Designing an antibody Fv against ribosomal protein bL17

The target is the bacterial large ribosomal subunit protein bL17.

Target sequence: MRHRKKGRQLSRTRSHRKATLRNLATSLFRHERIETTTAKAKELRPYAERLITLARRGDVHARRLAAAKIQDRQVLGKLFDEIAPRYAERPGGYTRVLKLGNRKGDAAEMSLIELVS

Starting Fv sequence: VH: EVQLVESGGGLVQPGGSLRLSCAASGFKVSLFVMNWVRQAPGKGLEWVGEIIEFLGLDTTHYAESVKGRFTISRDDSKNSLYLQMNSLKTEDTAVYYCARGPPLFPPEDDPDYYMEPWGQGTTVTVSS VL: DIVMTQTPLSLSVTPGQPASISCKSSQSVQTSRGTTNLNWVLQKPGQSPQRLIYEMSKLDSGVPDRFSGSGSGTDFTLKISRVEAEDVGVYYCMQVYDYRTFGQGTKLEIK

The predicted pose of the binder on its target:
Amino acid sequence: MRHRKKGRQLSRTRSHRKATLRNLATSLFRHERIETTTAKAKELRPYAERLITLARRGDVHARRLAAAKIQDRQVLGKLFDEIAPRYAERPGGYTRVLKLGNRKGDAAEMSLIELVS
Amino acid sequence: EVQLVESGGGLVQPGGSLRLSCAASGFKVSLFVMNWVRQAPGKGLEWVGEIIEFLGLDTTHYAESVKGRFTISRDDSKNSLYLQMNSLKTEDTAVYYCARGPPLFPPEDDPDYYMEPWGQGTTVTVSS
Amino acid sequence: DIVMTQTPLSLSVTPGQPASISCKSSQSVQTSRGTTNLNWVLQKPGQSPQRLIYEMSKLDSGVPDRFSGSGSGTDFTLKISRVEAEDVGVYYCMQVYDYRTFGQGTKLEIK
Repeated sequence: MRHRKKGRQLSRTRSHRKATLRNLATSLFRHERIETTTAKAKELRPYAERLITLARRGDVHARRLAAAKIQDRQVLGKLFDEIAPRYAERPGGYTRVLKLGNRKGDAAEMSLIELVS
Repeated sequence: EVQLVESGGGLVQPGGSLRLSCAASGFKVSLFVMNWVRQAPGKGLEWVGEIIEFLGLDTTHYAESVKGRFTISRDDSKNSLYLQMNSLKTEDTAVYYCARGPPLFPPEDDPDYYMEPWGQGTTVTVSS
Repeated sequence: DIVMTQTPLSLSVTPGQPASISCKSSQSVQTSRGTTNLNWVLQKPGQSPQRLIYEMSKLDSGVPDRFSGSGSGTDFTLKISRVEAEDVGVYYCMQVYDYRTFGQGTKLEIK
């Protein structure tokens, strides 16, 4: 682990951040819009868009790859059968991020991330 | 130039182990589905398995005939693919090829991206 | 596993004559986007395999236009309009829809 102050947190934060990204992507596909910190929304955007691009392939290999990240079976089915077909004619840019201002307490900048229609 | 060069083949006894290497040049192995394919003497081609990186996770898949005995790995710093073969059987005797499969996220209008080159092969003989 | 079945397994052709190789998949290899994930691969004597055709009908760069691929449902065909001496080798169909599975191969020889 890197140094007790700086490195330890980054190592655990990296593992927690990957689990958080999977959970955020699942929530985004389930609800199609979510609120989170701006930092998380910016990180989630390419993650979620790559999952949509993969789902547009529509083969078994793509579904198995995506299943490692979207473990909720209903949400995975929605991604492949409902969400990805919406973007059949669109080469990318499936999400947008809208800044919402700072939350109280820690003043973290908050954003809305949503699937574009 | 895109090239794939296999090495590490040889003679091994049944139950033994062998590690094959595939050195790639002209592209990053991490961006493509990478495959091992084998050809037994006088026989056709048989897919062995693949490796691909997706969203920070290496994912491997294997033909049923080698599952549990063979392991595919990748070293991005050496731009190389490996096939670890354990518990070898005489039916594993073959020429082993590495082959570049398609990328998950193709860049637009790059014709080199659609090439699927094969290496020259390396021979594994499993015999008493 | 998707099983690929080729016919014939051997073909002997007079130079200049057409050749046709059939391939049948045990199930669909068409994606939900409508692309057909079927390739044709040639292994010339003493050489490594090389792809000729991808997505059922698209020719790789440098492949002569006397080669063509077609198909409907689970039935696919590779045609060579005029066989030349350089065309000898073993031809494989390969599905790439659910990992990879090869047909048995068709050996093409010149009479």

Every structure here, and every gain, loss or lack of change in binding, is computed rather than measured.

The first variant is H:P107D, in CDR-H3 (H: and L: mark the binder's heavy and light chains, target residues have no prefix, and each chain is numbered sequentially). Predicted binding is greatly reduced relative to the parent, the best design so far, which here is the starting Fv. H:P107 has no stable contact with the target, yet with aspartate the model cannot place the Fv reliably. The contacts do not explain this, though proline restricts the backbone and may help shape the loop.

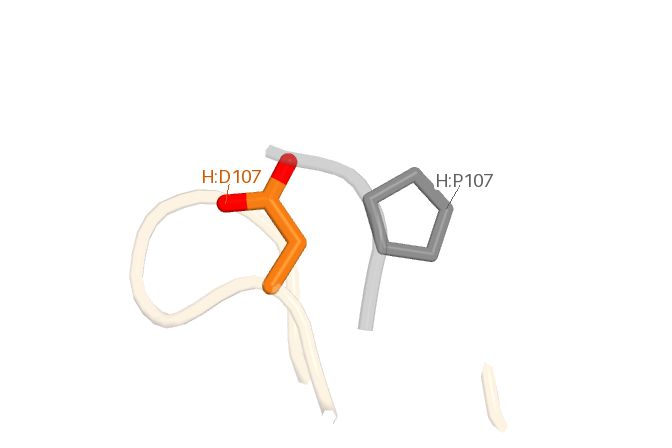
H:P107D overlaid on the parent's pose, with the old side chain gray and the new one orange; target residues, otherwise blue, are too distant to be drawn. Here and below, any dashes link polar atoms that lie close in one sampled model; only those that persist from model to model count as bonds in the text.

The next variant combines H:F105Y in CDR-H3 with L:R33Y in CDR-L1. By the model, it is far less likely to bind. In the parent, H:F105 rests against R50 and T53, while L:R33 lies against R56 and R57. Removing a positive charge near R56 should ease repulsion, but the variant has no dependable pose, and this pairing alone cannot show which tyrosine is responsible.

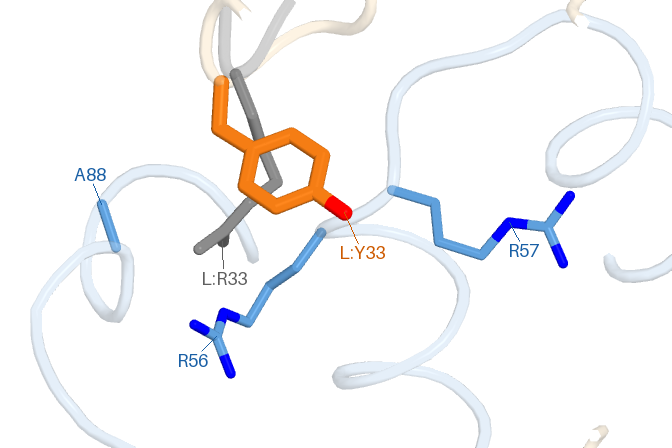
L:R33Y overlaid on the parent's pose, with target residues R56, R57 and A88.

H:V33I in CDR-H1 is then paired with L:S32T in CDR-L1. Predicted binding is improved. Heavy-chain position 33 only grazes H61, whether it is valine or isoleucine. L:S32 likewise only brushes G58, but L:T32 fits against this target loop residue and forms a backbone-to-backbone hydrogen bond with it. Glycine leaves its backbone accessible, and the branched threonine may both add contact surface and steady CDR-L1 there. The visible change is on the light chain, but neither substitution is tested alone. Both are carried forward in the new parent.

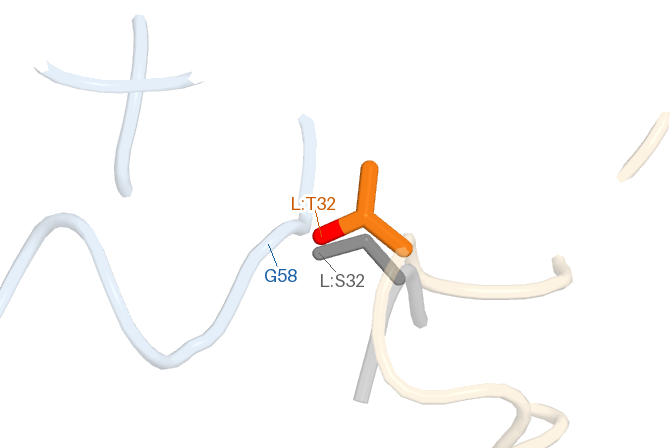
L:S32T beside target residue G58.

L:N37E in CDR-L1 comes together with L:Y99H in CDR-L3, and predicted binding is sharply reduced. In the parent, L:N37 hydrogen-bonds to D59, and L:Y99 lies against H61 and R64. The variant cannot be positioned with confidence. Glutamate would put a negative charge beside D59, and histidine offers a smaller, more polar ring than tyrosine, so either could contribute.

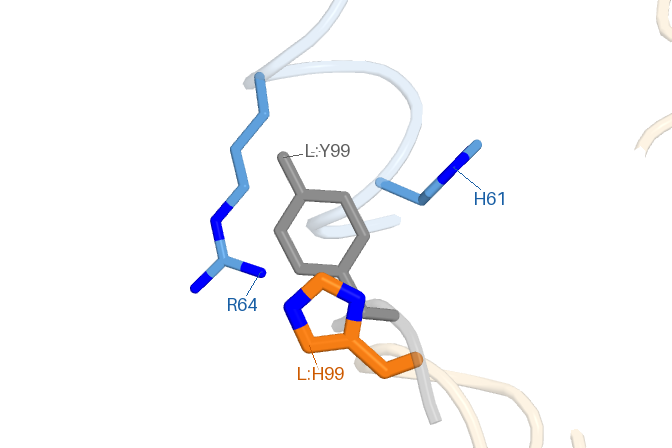
L:Y99H with target residues H61 and R64.

Made on its own, H:F105Y leaves the Fv less likely to bind, by the model. Phenylalanine touches both R50 and T53, whereas tyrosine keeps only R50. The added hydroxyl may shift the ring on this target helix. The loss is milder than with L:R33Y included, which suggests that the light-chain substitution added to that earlier loss, although the parents differ.

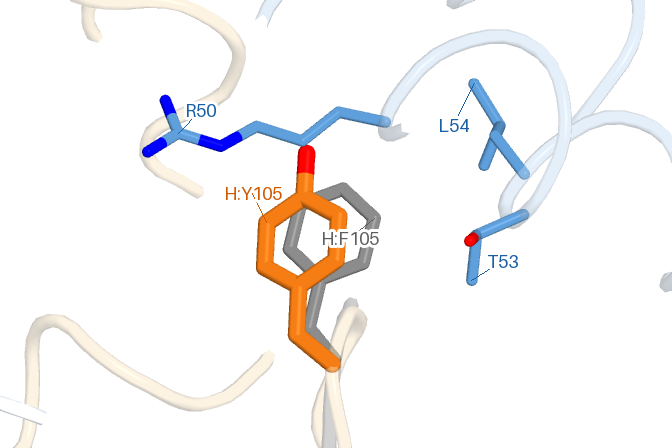
H:F105Y with target residues R50, T53 and L54.

L:Y99H is also tested singly, and predicted binding is greatly reduced. The tyrosine's contacts with H61 and R64 give way to a complex that the model cannot settle. Histidine may cover those side chains too poorly to stand in for the larger ring. This substitution is thus enough to cause a large loss without L:N37E, whose own effect remains unknown.

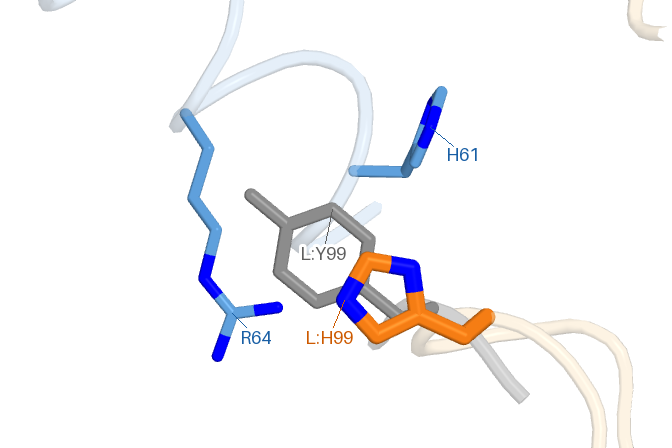
L:Y99H shown against H61 and R64 of the target.

In CDR-H2, H:F54I gives a variant that the model finds much less likely to bind. H:F54 sits among L51, L54, L65 and K69, a largely hydrophobic patch on the target's helices, and no reliable pose emerges with isoleucine. Hydrophobic character alone is apparently not enough. The particular shape of isoleucine may fit badly, but there are no new contacts to confirm that.

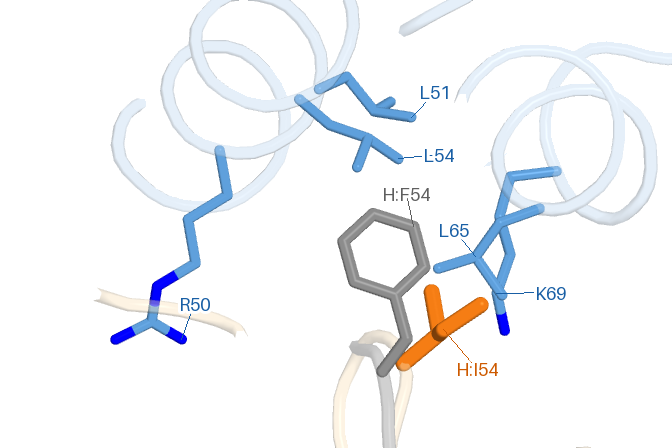
H:F54I overlaid on the parent's pose, with target residues R50, L51, L54, L65 and K69.

At the neighboring position, the substitution is H:L55E. Predicted binding is strongly reduced. Leucine nestles against Y47, R50, L51 and K69. Glutamate forms a salt bridge with R50 and still touches K69, but gives up Y47 and L51. Elsewhere, L:Y99 gains a hydrogen bond to R64, while H:E50 loses its packing against H61, L:T32 its packing against G58, and L:Y97 its backbone hydrogen bond with H61. The new charge pair seems a poor trade for nonpolar contact and the disturbance across both chains.

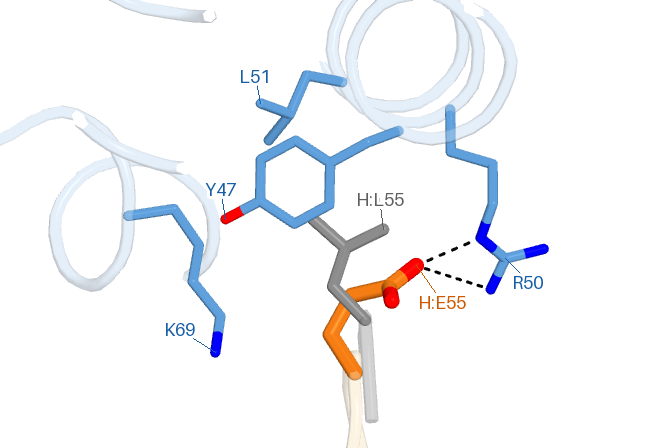
H:L55E among target residues Y47, R50, L51 and K69.

With L:Y99R, the Fv is far less likely to bind, according to the model. Tyrosine's fit against H61 and R64 is replaced by no trustworthy arrangement. A plausible reason is that arginine removes the aromatic ring while bringing a positive charge close to R64.

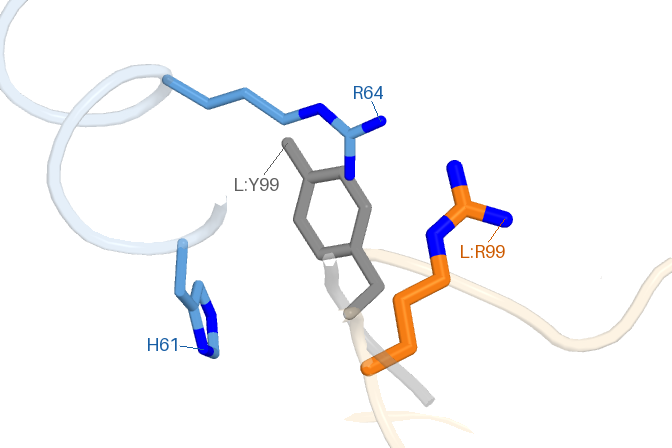
L:Y99R with target residues H61 and R64.

L:Y99N puts a small, neutral amide at the same position, and predicted binding is reduced. Asparagine hydrogen-bonds to R64 but lacks tyrosine's packing against H61 and R64. L:Y97 also loses its backbone hydrogen bond with H61, and H:F54 trades contact with K69 for R50. A polar link to R64 may partly make up for the ring, which would explain a smaller loss than with histidine or arginine.

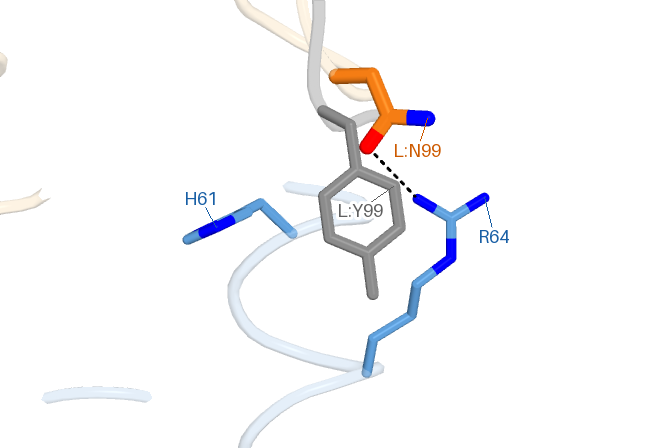
L:Y99N with target residues H61 and R64.

The next variant carries both L:Y97H and L:Y99E in CDR-L3. The model rates it less likely to bind. L:H97 preserves the tyrosine's contacts with D59 and V60 and its backbone hydrogen bonds with V60 and H61. L:E99 makes a salt bridge with R64 in place of the ring's packing against H61 and R64, and L:T32 no longer sits snugly on G58. The contacts point toward position 99, where even a complementary charge seems not to replace tyrosine, but the effects are not separated.

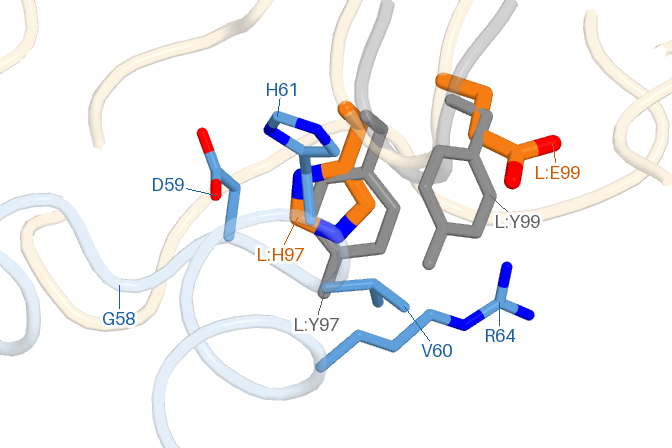
L:Y97H and L:Y99E with target residues G58, D59, V60, H61 and R64.

When H:F105N is combined with L:N37G, predicted binding is reduced. Asparagine only skims R50 and T53, where phenylalanine lay firmly, and glycine has no side chain to keep the hydrogen bond to D59. Each substitution shrinks a side chain and weakens or removes a contact, so the loss could come from either or both.

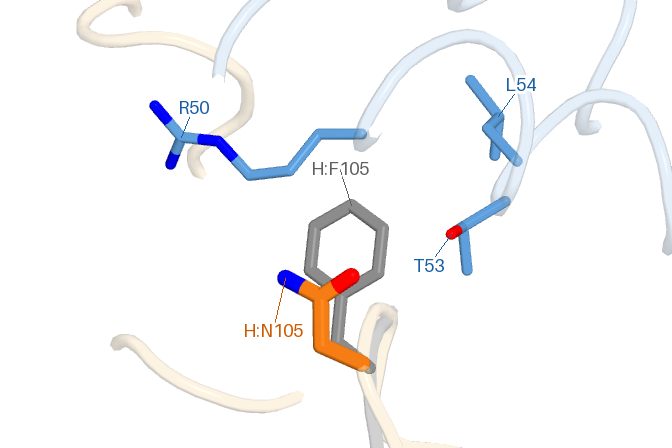
H:F105N with target residues R50, T53 and L54.

Back in CDR-H2, H:L57D makes the Fv far more likely to bind, by the model. Leucine scarcely reaches K18 and K69, whereas aspartate forms salt bridges with both. Compare H:L55E, where an acidic residue displaced a well-packed leucine. Here the leucine has little contact to lose, so pairing with the lysines probably comes at little cost. H:L57D joins H:V33I and L:S32T in the new parent.

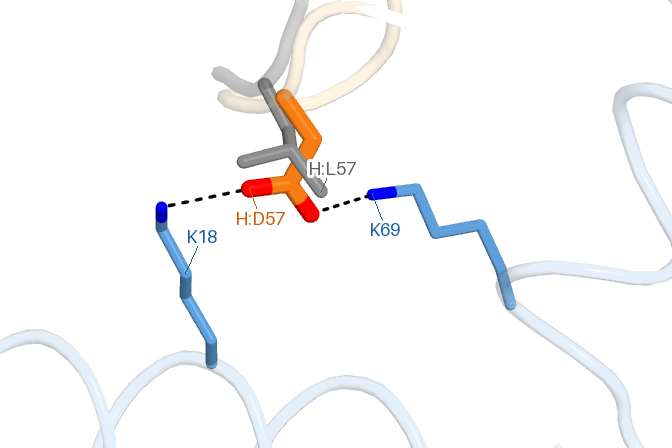
H:L57D with target residues K18 and K69.

On this parent, L:D98Y is tried in CDR-L3. Predicted binding is greatly reduced. Aspartate touches V60 and makes a salt bridge with R64. Tyrosine keeps V60, lies against R64 and hydrogen-bonds to it, but cannot pair with its charge. H:I52 gains contact with H61, while L:T32 loses its packing against G58 and L:Y97 its backbone hydrogen bond with V60. The salt bridge and the close fit of the light-chain loops appear to matter more than the added bulk.

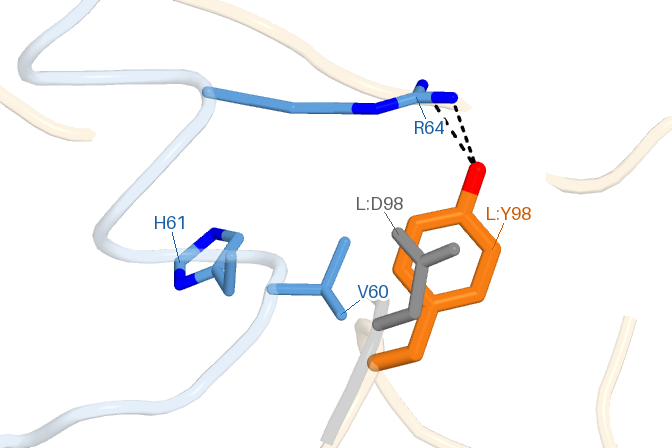
L:D98Y with target residues V60, H61 and R64.

H:F54V is paired with H:P103Q in CDR-H3, and predicted binding is essentially unchanged. Valine keeps contact with L65 and K69, including the backbone hydrogen bond to K69, but loses L51 and L54. Glutamine only brushes R57, to which the proline's backbone was hydrogen-bonded. H:E50 loses its packing against H61, while H:L104 now reaches L54, perhaps filling in for the missing ring. Phenylalanine is therefore dispensable in this setting. The contacts do not explain why isoleucine fared so differently, and both the parent and the accompanying substitution differ. Neither change is kept.

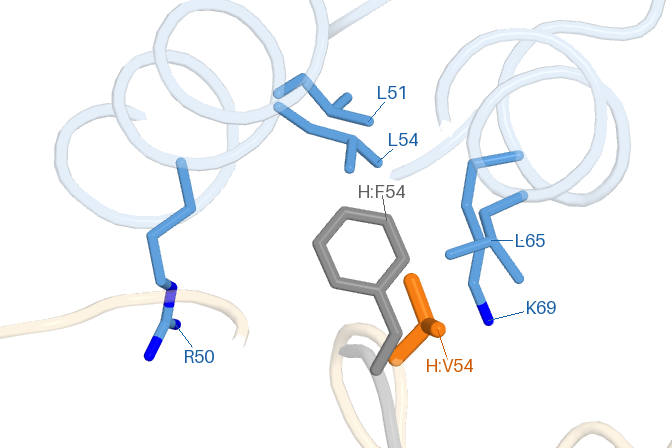
H:F54V with target residues R50, L51, L54, L65 and K69.

The variant L:Y97Q is about as likely to bind as the parent, by the model. Like tyrosine, glutamine touches D59 and V60 and makes backbone-to-backbone hydrogen bonds with V60 and H61. Histidine preserved these as well, so the position seems to work mainly through its backbone. The parent is retained.

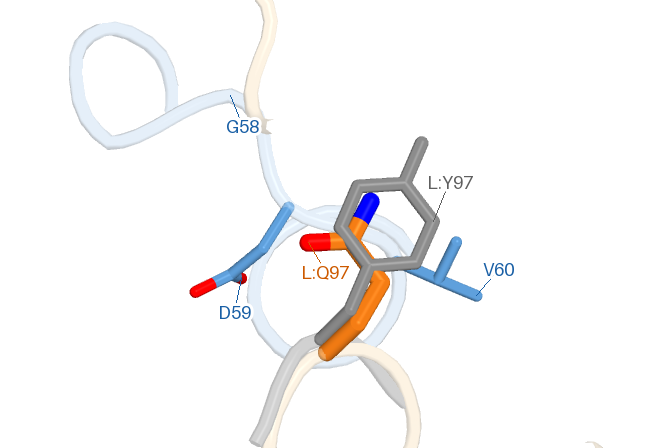
L:Y97Q with target residues G58, D59 and V60.

The best design overall carries H:V33I, H:L57D and L:S32T. Its predicted binding is greatly improved over the starting Fv, and its interface is modelled with confidence.

Final Fv sequence: VH: EVQLVESGGGLVQPGGSLRLSCAASGFKVSLFIMNWVRQAPGKGLEWVGEIIEFLGDDTTHYAESVKGRFTISRDDSKNSLYLQMNSLKTEDTAVYYCARGPPLFPPEDDPDYYMEPWGQGTTVTVSS VL: DIVMTQTPLSLSVTPGQPASISCKSSQSVQTTRGTTNLNWVLQKPGQSPQRLIYEMSKLDSGVPDRFSGSGSGTDFTLKISRVEAEDVGVYYCMQVYDYRTFGQGTKLEIK

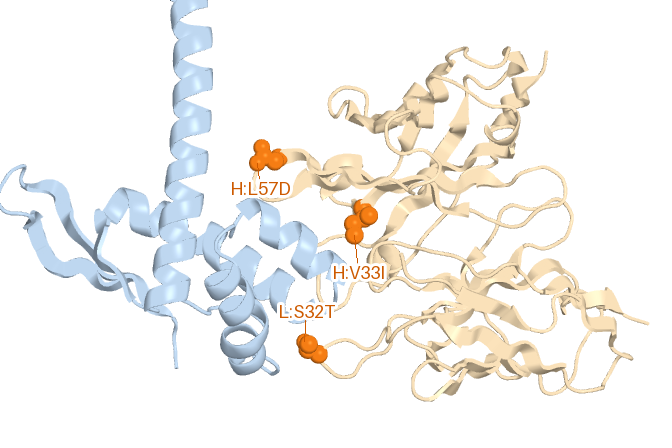
The whole final complex, with the target pale blue, the binder pale orange, and the side chains changed by H:V33I, H:L57D and L:S32T as orange spheres.

On the heavy chain, the predictions favor nonpolar side chains against the target's helices, with an acidic residue beside them. That means leucine at H:55 against Y47, R50, L51 and K69, phenylalanine at H:105 against R50 and T53, and aspartate at H:57 to pair with K18 and K69. H:F54 covers the leucine patch, although valine is tolerated alongside H:P103Q and H:L57D. H:I52, H:T59 and H:L104 also touch L65, and H:E50 hydrogen-bonds to H61, but no alternatives to these are tested.

On the light chain, the predictions favor a close fit to the stretch from G58 to R64, with tyrosine at L:99 against H61 and R64 and aspartate at L:98 to pair with R64. L:T32 at G58 is favored jointly with H:I33, which rests on H61 in the final complex. L:N37 supplies a hydrogen bond to D59, though its value is never isolated, and L:97 accepts glutamine with its backbone bonds intact. The predictions argue against isoleucine at H:54, tyrosine at H:105 or L:98, and aspartate in place of H:P107. They also argue against trading a well-packed side chain for a salt bridge, and favor adding a complementary charge where little packing is given up.